# Shaping a minibinder against a Caenorhabditis remanei F-box associated protein

The starting design is a 65-residue minibinder that lays its strand alongside a strand of the target, an F-box associated domain-containing protein from Caenorhabditis remanei, and rests its third helix on the neighbouring surface. All structures and binding outcomes here are computed, not measured in a laboratory.

Target sequence: MDGIVISLGYSNLSDSDLNVFLKHWLAGGCPRLKYFKAGIHSVNILQVLAGLMHNAVYMENSRNYTSPFGYTLTLSDGYDIQRSDGVTATVNYQPPRTFVIAVWPETTHNFN

Starting design: SKEYYEKKFKEAAKKLSPNEKKVIEEFLSQLKKNKNKSFVIDIQLPDDVSSAIIYKFIFLIDIFQ

Predicted starting complex, target first:
Amino acid sequence: MDGIVISLGYSNLSDSDLNVFLKHWLAGGCPRLKYFKAGIHSVNILQVLAGLMHNAVYMENSRNYTSPFGYTLTLSDGYDIQRSDGVTATVNYQPPRTFVIAVWPETTHNFN
Amino acid sequence: SKEYYEKKFKEAAKKLSPNEKKVIEEFLSQLKKNKNKSFVIDIQLPDDVSSAIIYKFIFLIDIFQ
């Protein structure tokens, strides 16, 4: 699977910036993006997910995410959001600084 | 609309500092080189670069690929 991984070092992205980005992704934007990571000092995840909470599902159990390059990360305490085409992404903030969007492979449909 | 976002992109591009332009140009070069390949870009933002501008150019992923 081809994909783009973006890692920003230290970043001043706001909750609103992230919210706009997630809405763009949900609408079908950034189709090659698989992993986004940014260092952000303070994230209010409820503001990041503003207007999206009706489709956001809290991640009950940690899951192993495999990047396009084969390395594996354990994701926990995030929210899953899903496009109408069935593609799922996990949105996560790990204090004190790590914000992540991880896009799961198209074959990954259920995390119950 | 698509036209609205393209206009906003052009306006933002005019405001980029030389360092911001370098970051965006490298990102676009990597997209072109890796059209059908996975790649990683690790962006270290200089102190004078606003990440808010950079996130708008993440939208470029759609426009260029």
């Amino acid at each position: 699977m081809d994909g783009i991984v973006i890692s920003l070092g230290y970043s001043n992205l706001s909750d609103s910036d992230l919210n706009v980005f997630l809405k763009h992704w949900l609408a079908g934007g950034c189709p090659r993006l698989k992993y986004f990571k940014a260092g952000i000092h303070s994230v209010n995840i409820l503001q990041v997910l503003a207007g999206l909470m009706h489709n956001a599902v809290y991640m009950e159990n940690s899951r192993n995410y495999t990047s396009p390059f084969g390395y594996t990360l354990t994701l926990s305490d995030g929210y899953d959001i899903q496009r109408s085409d069935g593609v799922t992404a996990t949105v996560n903030y790990q204090p004190p600084r790590t914000f992540v969007i991880a896009v799961w492979p198209e074959t990954t449909h259920n995390f119950n | 609309s698509k036209e609205y976002y393209e206009k906003k992109f052009k306006e933002a591009a005019k405001k980029l500092s030389p360092n911001e332009k370098k970051v965006i140009e490298e990102f676009l070069s990597q997209l072109k080189k890796n059209k059908n390949k996975s790649f990683v870009i690790d962006i270290q933002l200089p102190d004078d670069v606003s990440s808010a501008i950079i996130y708008k150019f993440i939208f470029l992923i759609d426009i260029f690929q």

Binder Phe39, Ile41 and Ile43 form backbone hydrogen bonds with target Gly3, Val5, Ser7 and Gly9, while packing against target Ile4, Ile6 and Leu8. Along the binder's third helix, Ser51 bonds to the target loop around Asn12, Tyr55 lies against target Leu13 and Asp17, and Asp62 bonds to target His24.

## Variant 1

If p.Val40Ile and p.Tyr55Lys are applied, predicted binding goes down. Binder Val40 originally touches target Val5 and Phe69, and binder Tyr55 covers target Leu13 and Asp17. The variant cannot be placed reliably, so losing the aromatic ring is only a possible cause. The starting design remains the working design.

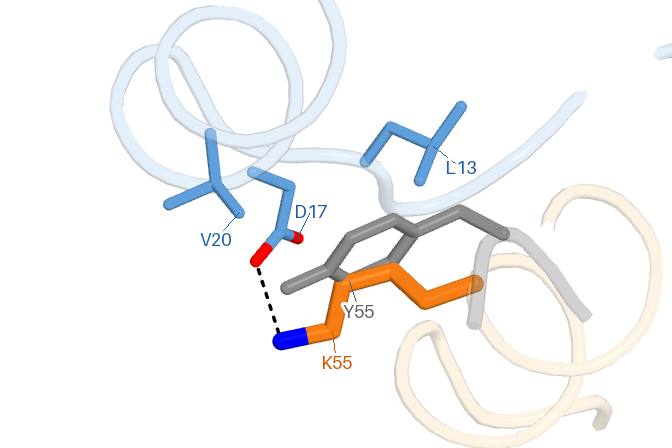
Binder p.Tyr55Lys, with the old side chain in gray, the new one in orange, and target Leu13, Asp17 and Val20 in blue. Here and below, any dashes link polar atoms that lie close in one sampled model; some don't hold up in repeat predictions, and the text doesn't count them.

## Variant 2

In predicted binding, p.Ser38His with p.Tyr55Asn is a step backward from the working design. Binder Ser38 bonds to the backbone of target Met1 and Gly3. Histidine may fit poorly there, and asparagine offers less packing surface than tyrosine, but no dependable complex emerges to test either idea.

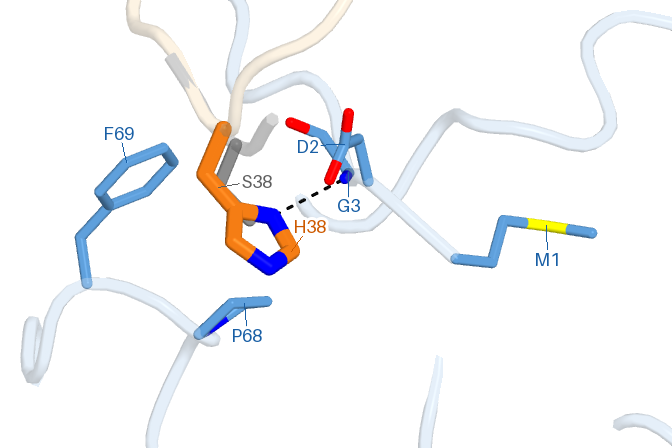
Binder p.Ser38His beside target Met1, Gly3 and Phe69.

## Variant 3

Between the working design and the variant with p.Leu45Gln and p.Ile61Tyr, the better predicted binder is the working design. Binder Leu45 only grazes target Tyr10, whereas binder Ile61 rests on target Cys30. Tyrosine could crowd the latter site, although the variant's placement is uncertain.

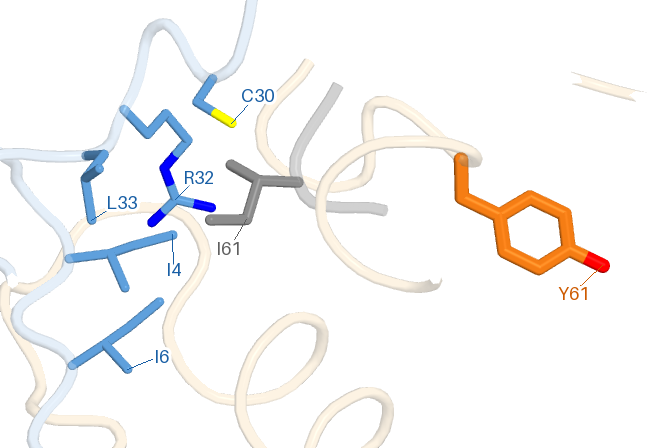
Binder p.Ile61Tyr, laid onto the earlier design's pose, near target Ile4, Ile6 and Cys30.

## Variant 4

Together, p.Ser51Leu and p.Tyr55Arg leave a weaker predicted binder. Binder Ser51 hydrogen-bonds with target Ser11, Asn12 and Leu13, partly through a hydroxyl that leucine lacks. That loss may matter, as may placing a charge beside target Leu13, but the new contacts are unresolved.

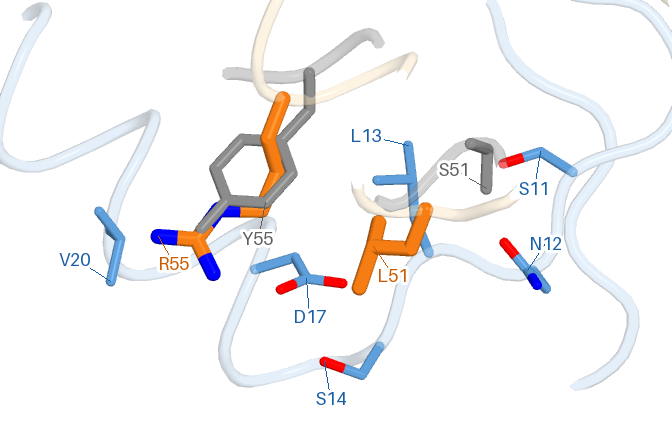
Binder p.Ser51Leu and p.Tyr55Arg, overlaid on the earlier pose, near target Ser11, Asn12, Leu13 and Asp17.

## Variant 5

According to the prediction, p.Asp42Asn, p.Tyr55Leu and p.Phe59Tyr make the binder no better or worse at holding the target. Binder Leu55 keeps the tyrosine's partners and adds target Phe21 and Phe36. Binder Tyr59 also reaches target Phe21, while position 42 stays peripheral. Extra contacts need not bring a gain, and the working design stays.

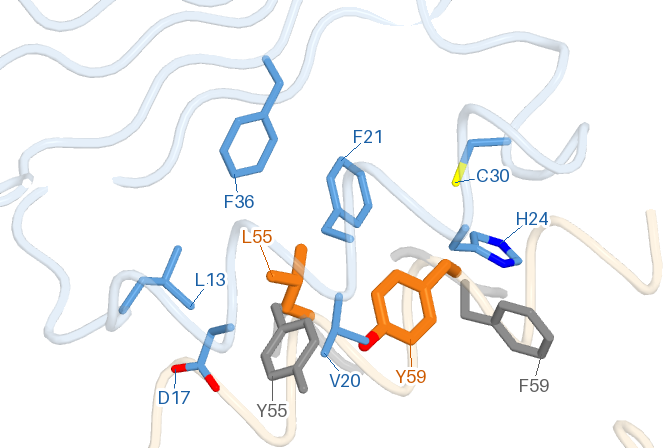
Binder p.Tyr55Leu and p.Phe59Tyr among target Leu13, Asp17, Phe21, His24 and Phe36.

## Variant 6

If p.Phe39Leu, p.Ile41Ser and p.Asp62Tyr are introduced, binding is expected to fall. Serine removes hydrophobic bulk beside target Ile6, and tyrosine replaces the carboxylate that bonds to target His24 and the Cys30 backbone. Either could be costly, but with several changes and no trustworthy pose, the cause stays open.

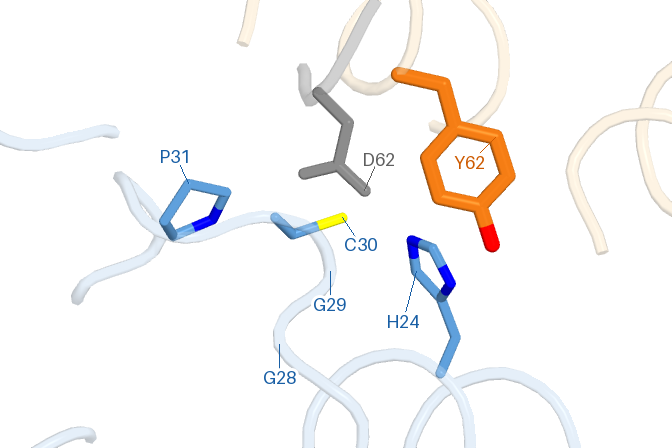
Binder p.Asp62Tyr beside target His24, Gly29 and Cys30.

## Variant 7

For modelled binding, p.Asn34Gln with p.Val40Lys is neither a gain nor a loss, and is not kept. Binder Lys40 still touches target Val5 and Phe69, plausibly through its hydrocarbon stem. Binder position 34 loses its backbone bond to target Arg32, while binder Tyr5 picks up target Val20 and His24, perhaps in compensation.

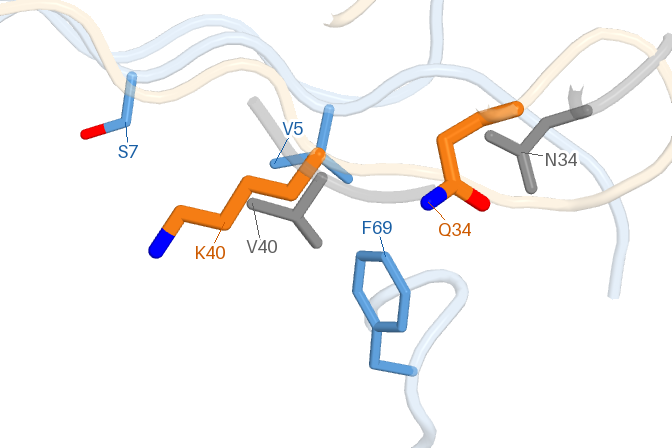
Binder p.Val40Lys and p.Asn34Gln, with target Val5, Ser7 and Phe69.

## Variant 8

Of the working design and the variant with p.Phe39Val and p.Val40Thr, the better predicted binder is the variant. Both positions keep their contacts. Elsewhere, binder Ser51 and Tyr55 gain hydrogen bonds to target Asp17, and binder Ile54 meets target Phe36, though binder Asn34 releases target Arg32.

Valine and threonine branch at the beta carbon, which favors strand geometry, so the pair may seat the binder better. Both changes enter the working design.

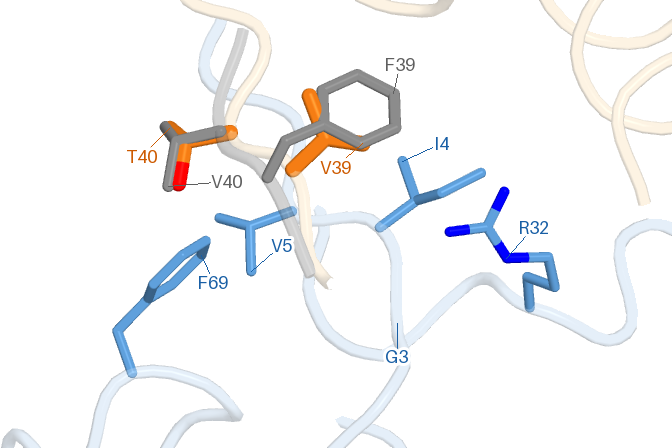
Binder p.Phe39Val and p.Val40Thr along target Gly3, Ile4, Val5 and Phe69.

## Variant 9

Combining p.Tyr5Arg, p.Ile41Val and p.Ile54Val leaves a far weaker binder in the prediction. Binder Tyr5 has no lasting target contact, Ile41 pairs with the target strand, and Ile54 packs against target Leu13 and Phe36. Shortening both isoleucines might loosen hydrophobic packing, but no reliable structure confirms this.

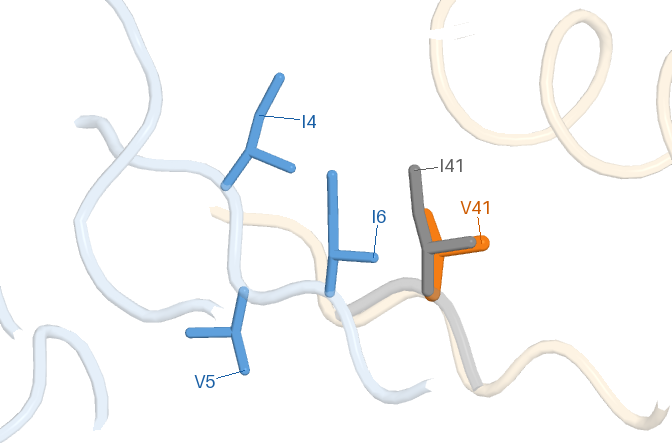
Binder p.Ile41Val opposite target Ile4, Val5 and Ile6.

## Variant 10

According to the prediction, p.Ile41Val and p.Leu45Met make the binder far better at holding the target. Binder Val41 keeps the strand bonds and adds packing against target Ile6. Binder Met45 touches target Ser11, as leucine does, but also reaches target Leu8. So does binder Ile43, while the backbones of binder Asp47 and Val49 now bond to target Asn12.

Flexible, unbranched methionine may let this loop settle closer. Binder Val41 also appears in variant 9, so its company evidently matters. Both changes are carried forward.

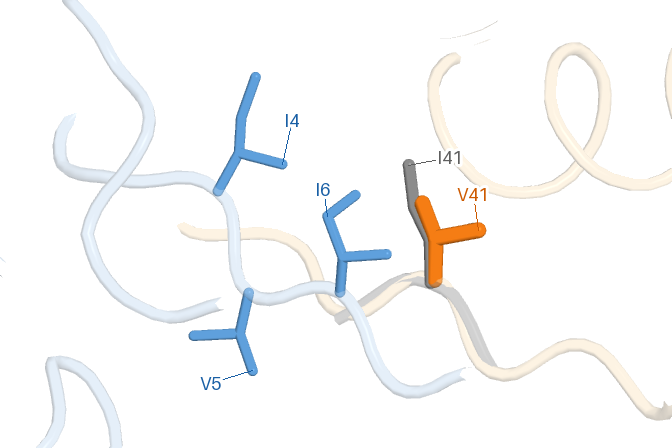
Binder p.Ile41Val alongside target Ile4, Val5 and Ile6.

## Variant 11

If p.Val39Phe and p.Ile61Leu are applied, computed binding drops sharply. Both positions keep their partners, and binder Leu61 even adds target Ile4. However, binder Leu31 loses that same residue, and binder Asp47 and Val49 lose their bonds to target Asn12. The altered shapes around target Ile4 may shift the wider interface.

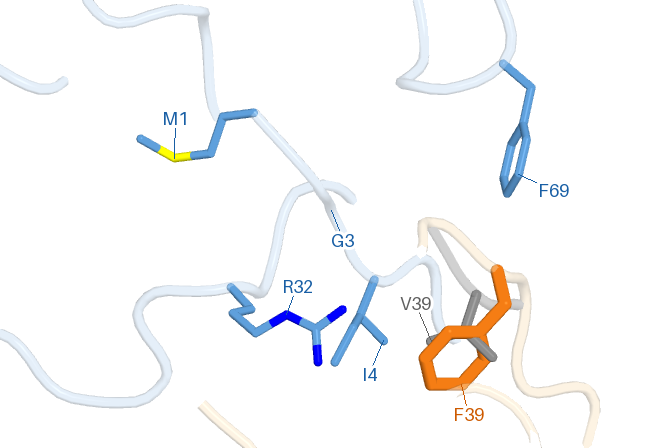
Binder p.Val39Phe near target Gly3, Ile4 and Arg32.

## Variant 12

In modelled binding, p.Asn36Gly with p.Asp42Asn is a step back from the working design. Neither position has much target contact before or after, so local contacts do not explain it. The effect may be indirect: despite gains elsewhere, binder Met45 leaves target Leu8 and binder Ser51 loses its bonds to target Ser14.

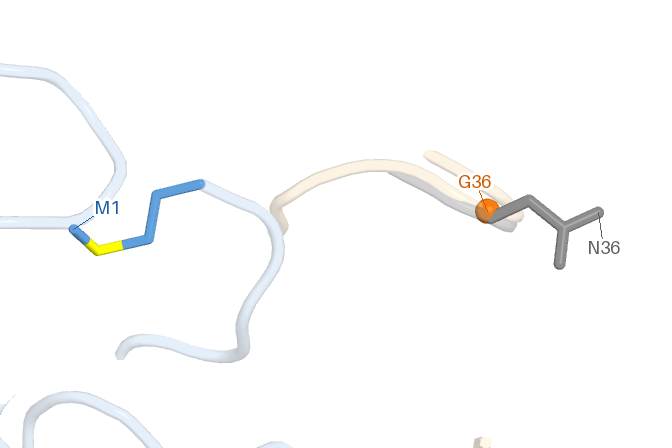
Binder p.Asn36Gly near target Met1.

## Variant 13

Between the working design and the variant with p.Lys37Phe and p.Ala52Val, the prediction prefers the working design by far. Binder Lys37 only brushes target Asp2 and Gly3, as binder Ala52 does target Asp17. Larger nonpolar groups may suit these acidic surroundings poorly, though the variant has no clear docking position.

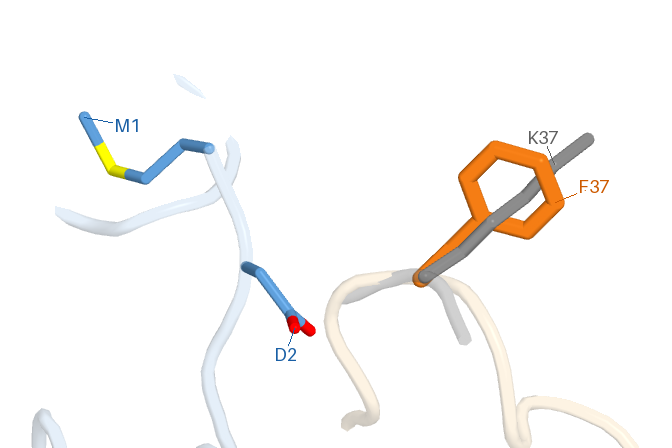
Binder p.Lys37Phe beside target Met1 and Asp2.

## Variant 14

The changes p.Lys37Ile and p.Val39Glu leave a much weaker predicted binder. Binder Val39 pairs with the target strand and lies against target Ile4. Burying glutamate's charge there would probably be costly, but the new arrangement is uncertain, and losing the lysine may contribute.

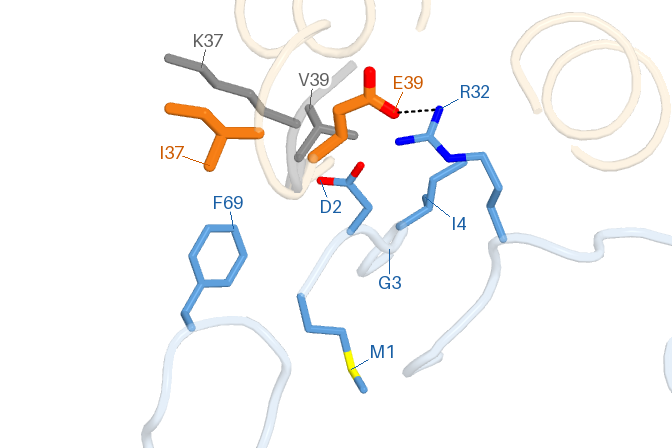
Binder p.Val39Glu and p.Lys37Ile near target Asp2, Gly3 and Ile4.

## Variant 15

By the prediction, p.Tyr55His, p.Ile58Ala and p.Phe59Leu make the binder better at holding the target. Binder His55 preserves the hydrogen bond to target Asp17 and the packing against target Val20 with a smaller ring. Binder Ala58 keeps target Phe21 but gives up His24 and Cys30, and binder position 59 has no steady contact either way.

Binder Ile54 gains target Asp17, suggesting that a slimmer helix face fits more comfortably. No single change can be credited, and all three join the working design.

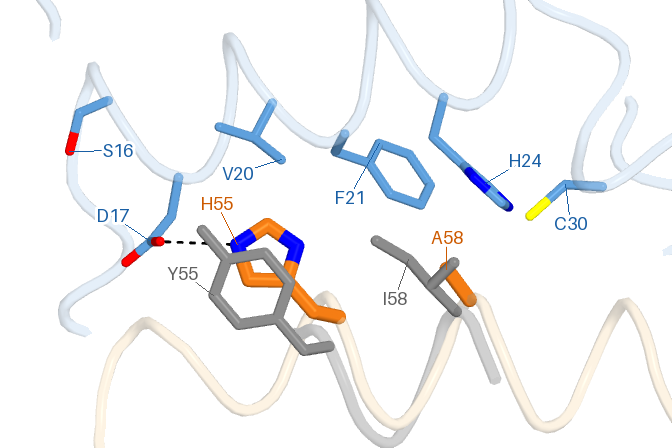
Binder p.Tyr55His and p.Ile58Ala facing target Asp17, Val20, Phe21 and His24.

## Variant 16

If p.Asn36Gly and p.Val41Ile are applied, predicted binding stays about flat, and the working design stands. Binder position 36 remains marginal, and binder Ile41 keeps the backbone bonds to target Val5 and Ser7. Either branched residue seems acceptable, which hints, without proving, that methionine matters more in variant 10.

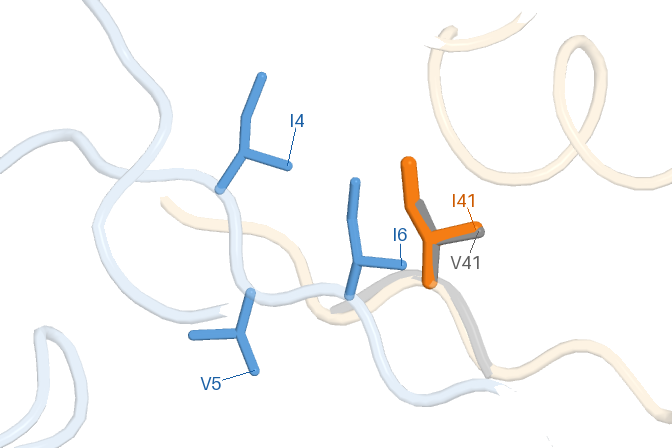
Binder p.Val41Ile opposite target Ile4, Val5 and Ile6.

## Variant 17

For computed binding, p.Ser38Arg with p.Val49Tyr is a large step backward. Binder Arg38 bonds to the backbone of target Pro68 instead of Gly3, and binder Tyr49 loses the backbone bond to target Asn12. Binder Ser51 also lets go of target Leu13 and Ser14. Bulk in these loops plausibly disturbs the fit at both ends of the strand.

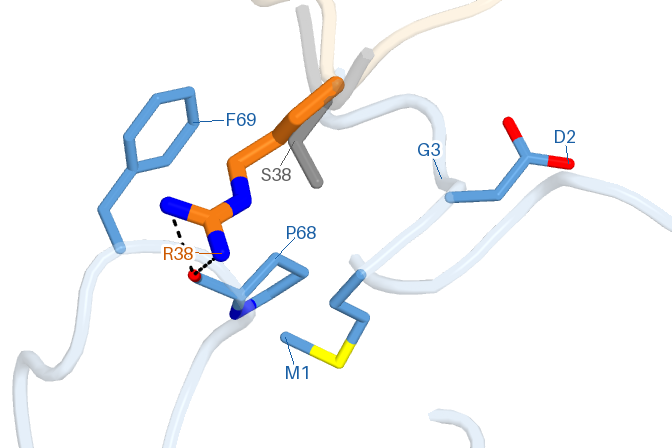
Binder p.Ser38Arg near target Gly3, Pro68 and Phe69.

## Variant 18

Of the working design and the variant with p.Lys37His and p.Val39Glu, the stronger predicted binder is the working design. Binder position 37 loses its backbone bond to target Arg32. Binder Glu39 loses both the pairing with target Gly3 and Val5 and the packing against target Ile4. As in variant 14, charge appears unwelcome here, although position 37 changes both times.

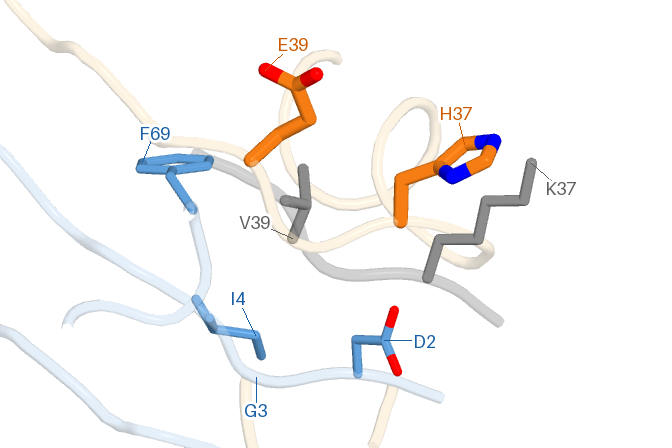
Binder p.Val39Glu and p.Lys37His beside target Asp2, Gly3, Ile4 and Phe69.

## The resulting design

The best design overall is variant 15, predicted to bind far better than the start. It carries p.Phe39Val, p.Val40Thr, p.Ile41Val, p.Leu45Met, p.Tyr55His, p.Ile58Ala and p.Phe59Leu.

Final design: SKEYYEKKFKEAAKKLSPNEKKVIEEFLSQLKKNKNKSVTVDIQMPDDVSSAIIHKFALLIDIFQ

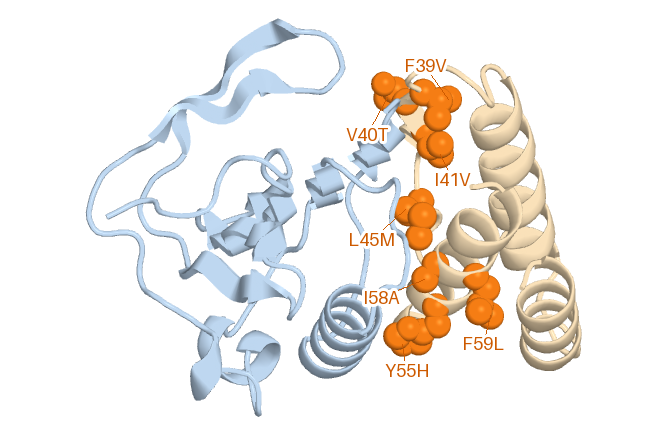
The whole final complex, with the target pale blue, the binder pale orange and side chains that differ from the start as orange spheres.

## What this target wants from a binder

The predictions favor a binder strand paired with target Gly3 through Gly9 and built from beta-branched residues: valine at 39, valine or isoleucine at 41, and isoleucine at 43. Binder position 40 carries threonine but seems more tolerant. In the flanking loops, the favored design keeps compact Ser38 and Val49, with flexible Met45 reaching target Leu8.

On the binder's third helix, the predictions favor polar anchors around hydrophobic packing. Binder Ser51 and His55 bond to target Asp17, and binder Asp62 to target His24. Binder Ile54 covers target Leu13, Phe21 and Phe36, while binder Ile61 meets target Ile6 and Cys30. The binder's smaller His55, Ala58 and Leu59 are favored as a set.

The predictions disfavor binders with glutamate at 39, bulky replacements at 38 and 49, or lysine, arginine or asparagine at 55, as well as those lacking Ser51 or Asp62. Every variant combines changes, so these preferences are inferences about combinations and are less certain for any residue alone.